The starting design is a 66-residue minibinder that lays two helices against a largely helical face of a DinB family protein from Lactococcus.

Target sequence: MIKKSLLSQLELAWSLLDYHLSDISVEEMSFEVTQPSVSTQGFPETEGYDIGMPTIAWILWHMDFWWSMALNHNFGDGHLKVEDISWPNDVNSAYAHLTNLKNQWSTCLLEMSEADFAQPKSKQWPLQDNPFYEIAGWLNMELMKNAAEIGSIRFAYGAQKEQRVGSMERD

Starting design: HFRFSAARLRNEDDFVAFLDEMNYYARRYLEIFENYGDDPEARREARRYQRIIREIFRDLDRYLRR

Predicted structure:
């Protein structure tokens, strides 16, 4: 029941992300709707950061961070640090990396028993004594939220690009 | 359509229902892009679903951090 629901949710979250990343440009990835005011350090700890509308590159870093941390601290050695997460410098590498994380997450969830989902598993913050299904649901929903925000930034990019082209053609 | 609050979560079955609520809006969001991607009215509807998705996530996040 819960395992099937979480796997289905993961596939939907990936579908949202994949739709956007399949044809995104490097220019879109670095497009600044507003100037971000937040560094990557300490960032994953709260939603309290006031960063405005982030760049798509930042969102991809943020997804990489949470996916990698969840994998490492629930299924790995628990030693991964924020400093180990690389900034996404190009579209193809970022897409390939996130695809690999999705496949790892999917495999880990598939191999767990139903009973294992009801047990605490995390070795570190934010993953506490909660049943693992709550943490997995949180991560899948975080991924969905981030994928939807990428779509909003792409709309803003398209609108600004049309305005810039029109302005340059005035002469 | 039914709205489900994270404050009502008691067990795995409640959590599945909560996931299904989020999935409903995410699925509608994706359908808008797949069928109507460049239409300005569809873009406004997609932004509405994006805000709902964000609020559902914030509800869960607040619940888990209590």
């Amino acid at each position: 029941m819960i395992k099937k629901s979480l796997l289905s949710q993961l596939e939907l979250a990936w579908s949202l992300l994949d739709y956007h990343l399949s044809d995104i440009s490097v220019e879109e990835m670095s497009f600044e709707v507003t100037q971000p005011s937040v560094s990557t350090q300490g960032f994953p700890e709260t939603e309290g950061y006031d960063i405005g509308m982030p760049t798509i590159a930042w969102i991809l870093w943020h997804m990489d961070f949470w996916w990698s941390m969840a994998l490492n601290h629930n299924f790995g050695d628990g030693h991964l640090k924020v400093e180990d997460i690389s900034w996404p410098n190009d579209v193809n590498s970022a897409y390939a990396h996130l695809t690999n994380l999705k496949n790892q997450w999917s495999t880990c969830l598939l191999e767990m028993s139903e009973a294992d989902f009801a047990q605490p598993k995390s070795k570190q913050w934010p993953l506490q004594d909660n049943p693992f299904y709550e943490i997995a649901g949180w991560l899948n929903m975080e991924l969905m939220k981030n994928a939807a925000e990428i779509g909003s930034i792409r709309f803003a990019y398209g609108a600004q690009k049309e305005q810039r082209v029109g302005s340059m053609e005035r002469d | 359509h039914f709205r489900f609050s994270a404050a009502r979560l008691r067990n795995e079955d409640d959590f599945v229902a909560f996931l299904d609520e989020m999935n409903y809006y995410a699925r509608r969001y994706l359908e808008i892009f797949e069928n109507y991607g460049d239409d300005p009215e569809a873009r406004r509807e997609a932004r509405r679903y994006q805000r709902i998705i964000r609020e559902i996530f914030r509800d869960l996040d607040r619940y888990l951090r209590r």

The binder's first helix runs from the target's I2 and Y133, past Q9 and L12, to Y19 and H20. Its second helix returns alongside, passing the target's F155, K145 and W138. All structures and outcomes here are computed, and none has been confirmed by experiment. Each step makes two substitutions in the template, the best design so far, and is compared with it.

## Step 1: N23→L + L64→T

The binder's N23 rests against the target's Q9 and L12, while its L64 lies on the target's E134 and W138. The modelled interaction gets much weaker, and the substitutions are dropped. No reliable pose emerges, so there are no new contacts to read. Putting a hydrocarbon beside a polar glutamine could be costly, as could shortening a leucine that covers a tryptophan.

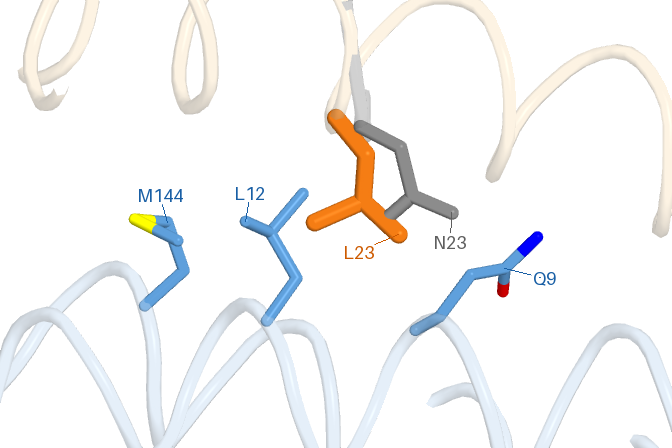
N23→L beside the target's Q9, L12 and M144, with the old side chain gray, the new one orange and target residues blue. These views use one predicted model apiece and draw its polar contacts as dashes; only those that persist from model to model count as bonds in the text.

## Step 2: Y29→W + R43→I

Binder Y29 touches the target's L16 and A148 and hydrogen-bonds to the A148 backbone; binder R43 leans on target F155. The modelled interaction is about unchanged, so the template stays. W29 only grazes target L16 and loses the hydrogen bond, but the binder's F33 and Y49 now reach that leucine, perhaps compensating. I43 still meets target F155, suggesting that a nonpolar surface is enough for this contact.

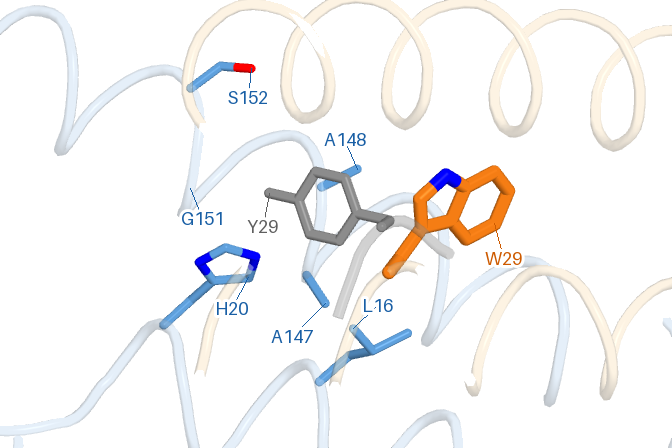
Y29→W among the target's L16, H20, A148 and G151.

## Step 3: E12→F + D61→E

In the template, E12 sits against the target's I2 and Y133, and D61 hydrogen-bonds to target W138. This pair weakens the modelled interaction sharply and is set aside. Yet F12 adds contacts with the target's F117 and A118, and E61 keeps the hydrogen bond. The contacts do not explain the loss, a reminder that touching more of the target need not help.

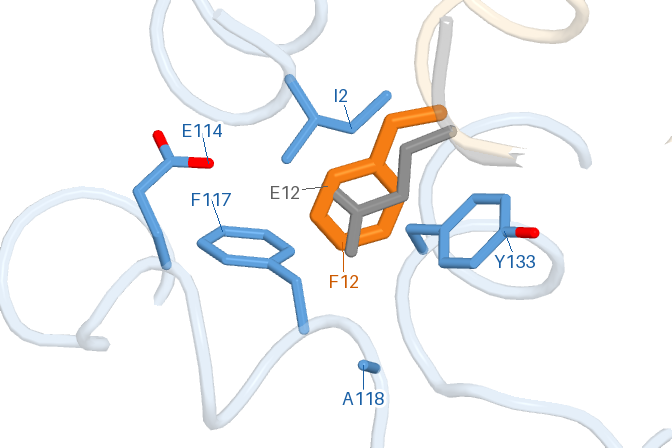
E12→F near the target's I2, F117, A118 and Y133.

## Step 4: F33→E + L64→Q

The binder's F33 spreads over the target's Y19, H20, G151 and F155, and its backbone hydrogen-bonds to Y19. Binder L64 covers the target's E134 and W138. A far weaker modelled interaction results, and neither substitution is kept. The binder's placement becomes too uncertain to interpret. A charge among aromatic rings and a polar amide against tryptophan are both plausible liabilities.

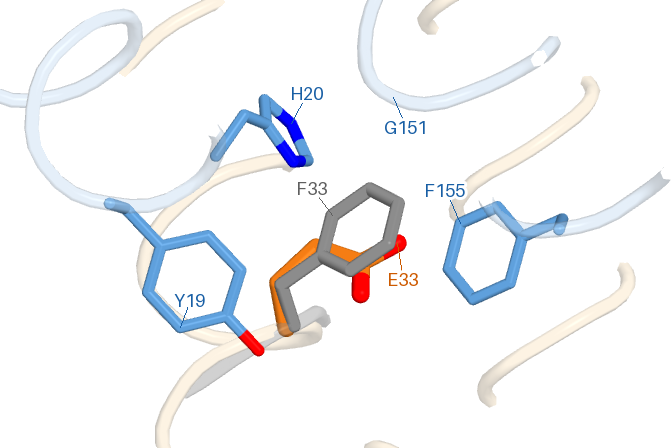
F33→E with the target's Y19, H20, G151 and F155.

## Step 5: L64→V + R65→A

Binder L64 contacts the target's E134 and W138, whereas its neighbour R65 only brushes W138. The modelled interaction weakens greatly, leaving the template in place. V64 retains both partners, adds target L127 and makes a backbone hydrogen bond to target N130; A65 just grazes L127. Further along the helix, binder R54 loses target K145, but nothing here clearly accounts for so large a drop.

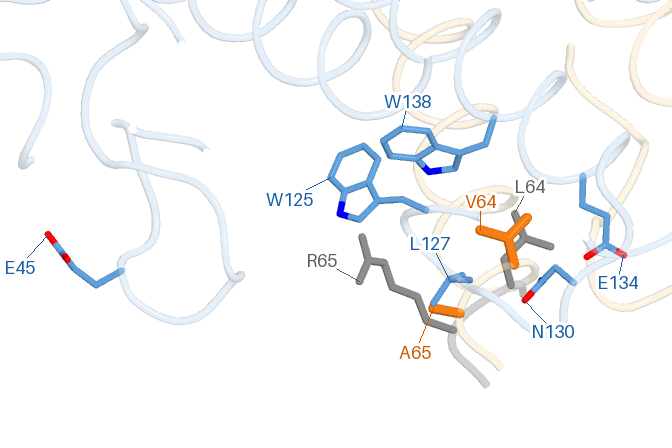
L64→V + R65→A near the target's L127, N130, E134 and W138.

## Step 6: A26→Q + F57→Q

The binder's small A26 fits against the target's L12 and M144, and its F57 spans the target's W138, M141, E142 and K145. With both replaced, the modelled interaction is much weaker, and the pair is discarded. Q57 hydrogen-bonds to target E142 but gives up W138 and K145. Q26 reaches target A13, while binder Y29 loses its bond to the target's A148 backbone. Crowding at position 26 or the missing ring at 57 could be responsible.

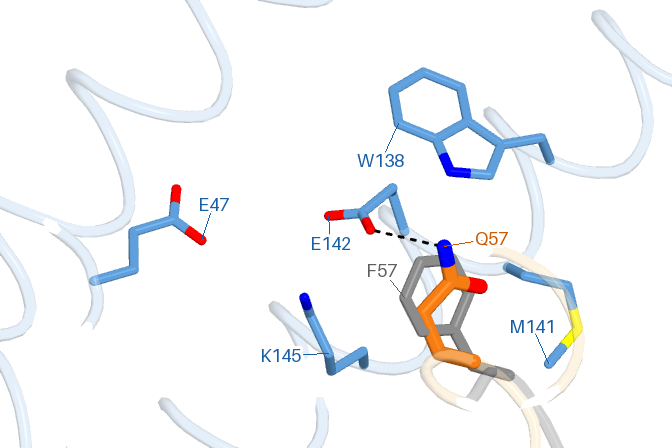
F57→Q facing the target's W138, M141, E142 and K145.

## Step 7: R27→Q + F57→H

Binder R27 touches only target L12, while F57 covers the target's W138, M141, E142 and K145. The modelled interaction holds roughly steady, and the template is retained. Q27 all but leaves the target. H57 loses target W138, keeps the other three partners and hydrogen-bonds to E142. A flat ring that still lies along the lysine may be adequate here, even when it is polar.

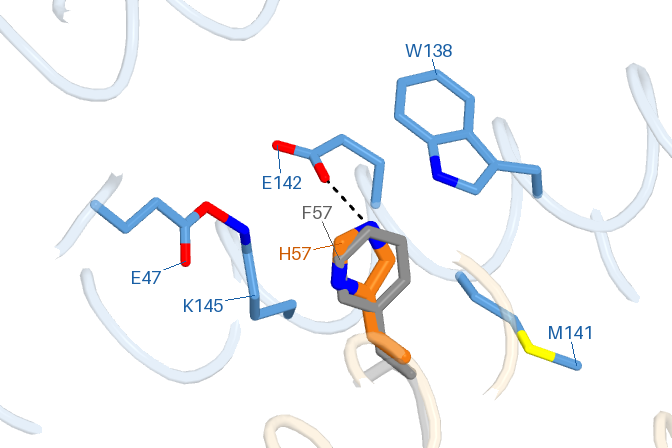
F57→H against the target's W138, M141, E142 and K145.

## Step 8: F15→L + R27→Q

The ring of binder F15 nestles among the target's I2, Y133, E134 and G137, and binder R27 rests on target L12. The modelled interaction falls a long way, so the pair is abandoned. Of the four partners, L15 keeps only Y133. Since R27→Q was tolerated in step 7, the leucine is the likelier cause. A glycine leaves a hollow on a helix surface, which a broad ring probably fills better.

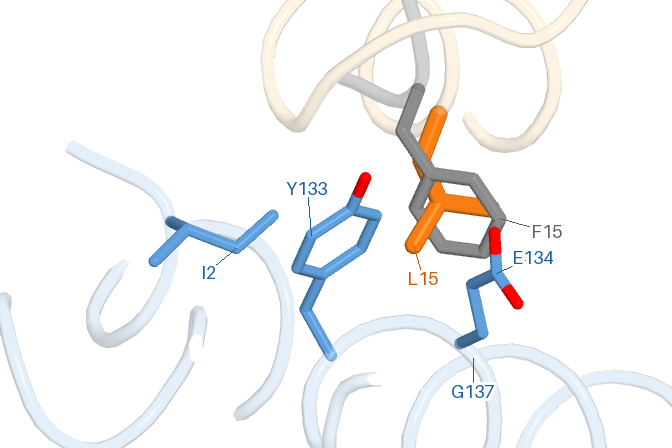
F15→L amid the target's I2, Y133, E134 and G137.

## Step 9: N23→T + R65→K

The template's N23 meets the target's Q9 and L12; its R65 lies at the fringe, near target W138. Here the modelled interaction gets plainly weaker, and the template stands. T23 keeps both partners and K65 remains peripheral, but the binder's F15, L19 and A26 lose the target's I2, L6 and L12, respectively. Threonine branches close to the backbone and may disturb how the first helix sits.

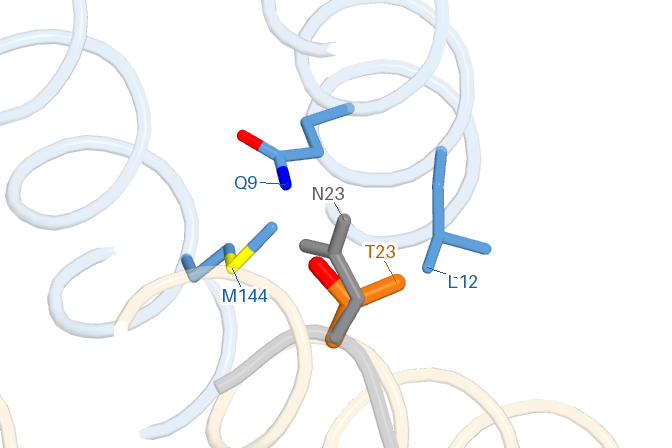
N23→T next to the target's Q9, L12 and M144.

## Step 10: V16→I + L19→E

Binder V16 touches the target's I2 and S5, and binder L19 lies across the target's S5, L6 and Q9. The modelled interaction gets stronger, and this design becomes the template.

I16 extends to target M1. E19 keeps the leucine's partners, hydrogen-bonds to target S5 and reaches target M141, which binder F15 now touches too. Binder N23 also hydrogen-bonds to target Q9 in this design. Glutamate plausibly suits this partly polar patch because its carbon chain can pack while its tip accepts a hydrogen bond, though the gain could come from either substitution.

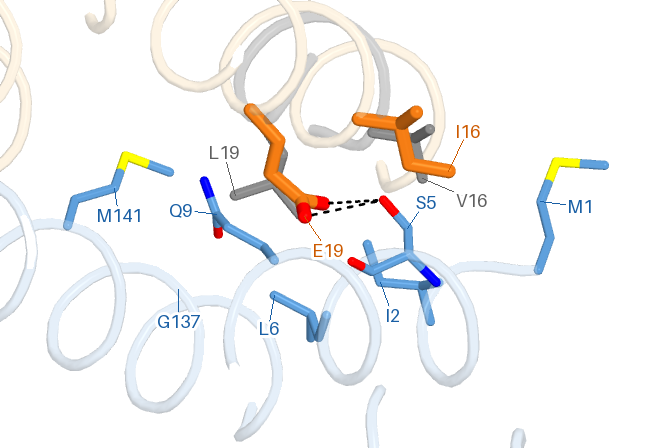
V16→I + L19→E alongside the target's M1, I2, S5, L6, Q9 and M141.

## Step 11: N23→H + Q50→Y

The binder's N23 hydrogen-bonds to target Q9 and touches L12, while its Q50 rests on target A148. A large drop in the modelled interaction follows, and the pair is not carried forward. Y50 gains a hydrogen bond to target E149, but H23 loses target Q9 altogether, and binder F15 slips off the target's I2 and M141. Either bulky ring might be prying the binder out of position.

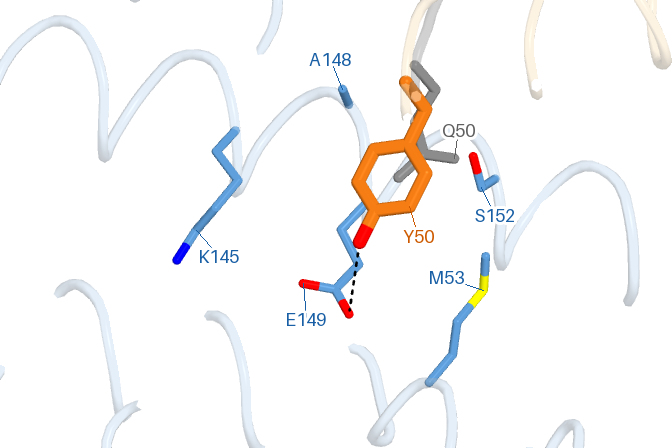
Q50→Y near the target's K145, A148, E149 and S152.

## Step 12: F15→I + R43→P

Binder F15 now contacts the target's I2, Y133, E134, G137 and M141, and binder R43 leans on target F155. The modelled interaction becomes far weaker, and the template is kept. The model finds no dependable placement for this variant. Losing the ring at position 15 echoes step 8, but proline, which lacks a backbone hydrogen-bond donor, could also disrupt the second helix.

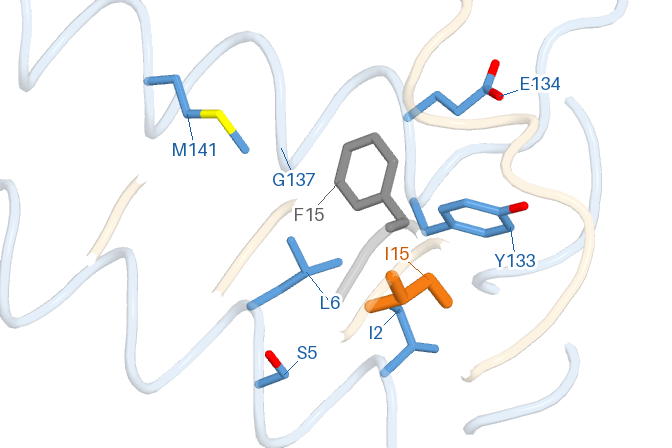
F15→I, with the variant laid onto the template's pose, among the target's I2, Y133, E134, G137 and M141.

## Step 13: N23→D + E34→R

Binder N23 sits on the target's Q9 and L12, hydrogen-bonding to the former, and binder E34 touches target Y19. Little changes in the modelled interaction, so the template remains. D23 preserves the asparagine's contacts, and R34 still meets target Y19 despite the reversed charge. Aspartate closely matches asparagine in shape and also accepts hydrogen bonds, which may explain why this variant fares better than those with leucine, threonine or histidine.

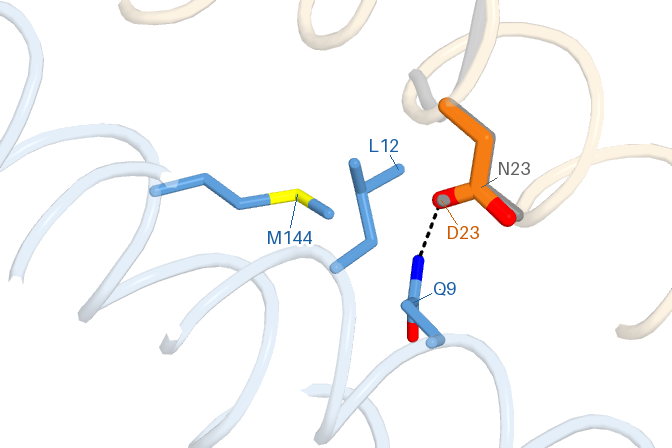
N23→D by the target's Q9, L12 and M144.

## Step 14: F33→S + R58→F

The template's F33 covers the target's Y19, H20, G151 and F155, whereas its R58 has no consistent partner. This pair strengthens the modelled interaction and gives a new template.

S33 keeps the contact and backbone bond with target Y19 and adds a hydrogen bond to target H20. Binder Y29 now reaches the target's G151 and F155 and hydrogen-bonds to S152, apparently using space the phenylalanine vacated. Meanwhile F58 lies against the target's E47 and K145, whose carbon chains can support a ring. Either end of this rearrangement could supply the gain.

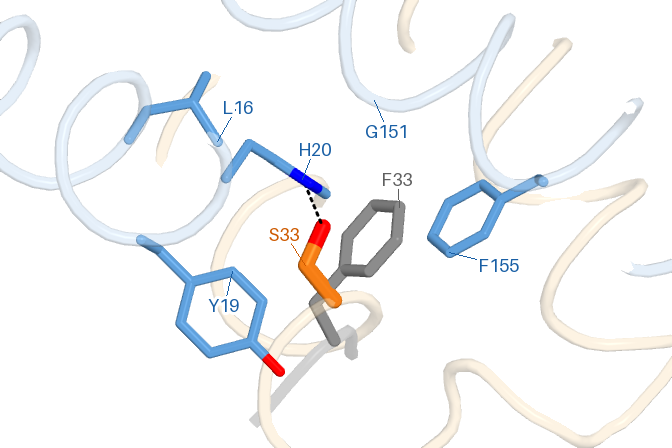
F33→S with the target's L16, Y19, H20, G151 and F155.

## Step 15: R54→M + L64→V

Binder R54 hydrogen-bonds to the target's E47 backbone and touches target Y49; binder L64 contacts the target's L127, E134 and W138. The modelled interaction stays about level, and the pair is not adopted. M54 loses both partners, and V64 trades target E134 for a backbone bond to target N130. The binder's Y63 and R66 engage E134 instead, through a hydrogen bond and a salt bridge, perhaps offsetting the losses. Valine alone is therefore a doubtful explanation for step 5, where the template and accompanying substitution differed.

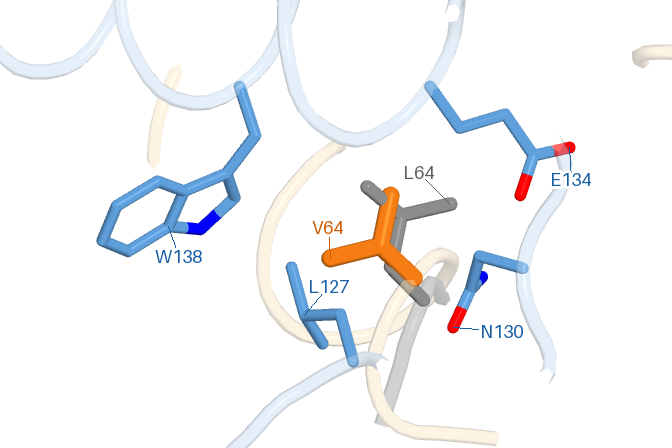
L64→V beside the target's L127, N130, E134 and W138.

## Step 16: R27→Y + Q50→E

The binder's R27 rests on target L12, and its Q50 on the target's A148, E149 and S152. There is no clear shift in the modelled interaction, and the template is unchanged. Y27 keeps target L12. E50 hydrogen-bonds to target S152 but brings its negative charge close to target E149. Binder R54 forms a salt bridge with E149 while nearing the like-charged target K145, so attractions and repulsions may cancel.

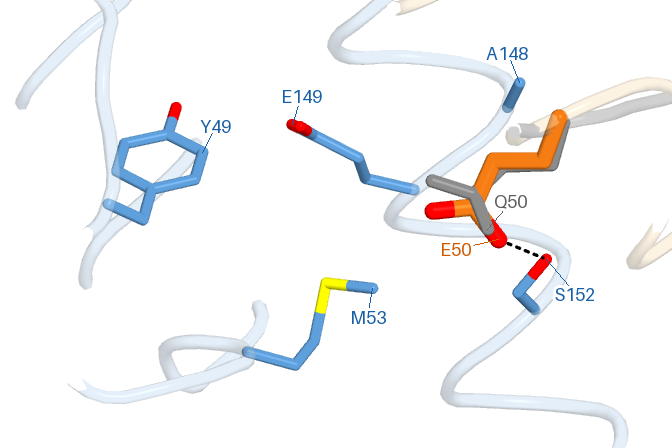
Q50→E opposite the target's A148, E149 and S152.

## What the target wants

The best design comes from step 14 and carries V16→I + L19→E + F33→S + R58→F. Its interface is confidently predicted, and its modelled interaction is stronger than the starting design's.

Final design: HFRFSAARLRNEDDFIAFEDEMNYYARRYLEISENYGDDPEARREARRYQRIIREIFFDLDRYLRR

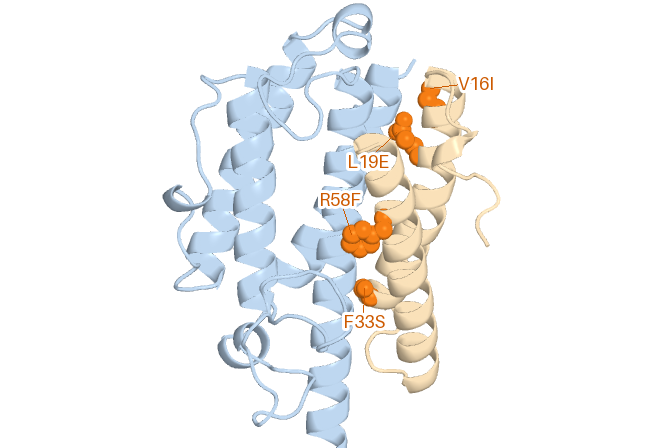
The final complex, with the target pale blue, the binder pale orange and the side chains that differ from the start as orange spheres.

Because substitutions came in pairs, these preferences are inferences. On the binder's first helix, the predictions favor an aromatic ring at position 15, over the target's Y133 and G137. They favor isoleucine at 16 together with glutamate at 19 by target S5, and asparagine or aspartate at 23 to hydrogen-bond with target Q9. Alanine at 26 fits against the target's L12 and M144, and serine at 33 appears to leave binder Y29 room to reach the target's S152 and F155.

On the second helix, the predictions favor a ring at 57, against the target's M141 and K145, with phenylalanine at 58 in the design that also carries S33. The best design keeps D61 and a nonpolar side chain at 64 against target W138. Binder positions 27 and 34 seem tolerant.

The predictions argue against aliphatic replacements at 15, departures from asparagine's shape at 23, polar side chains at 64 and proline within the second helix. Extra contacts alone are a poor guide, since several variants gain them and still have a much weaker modelled interaction.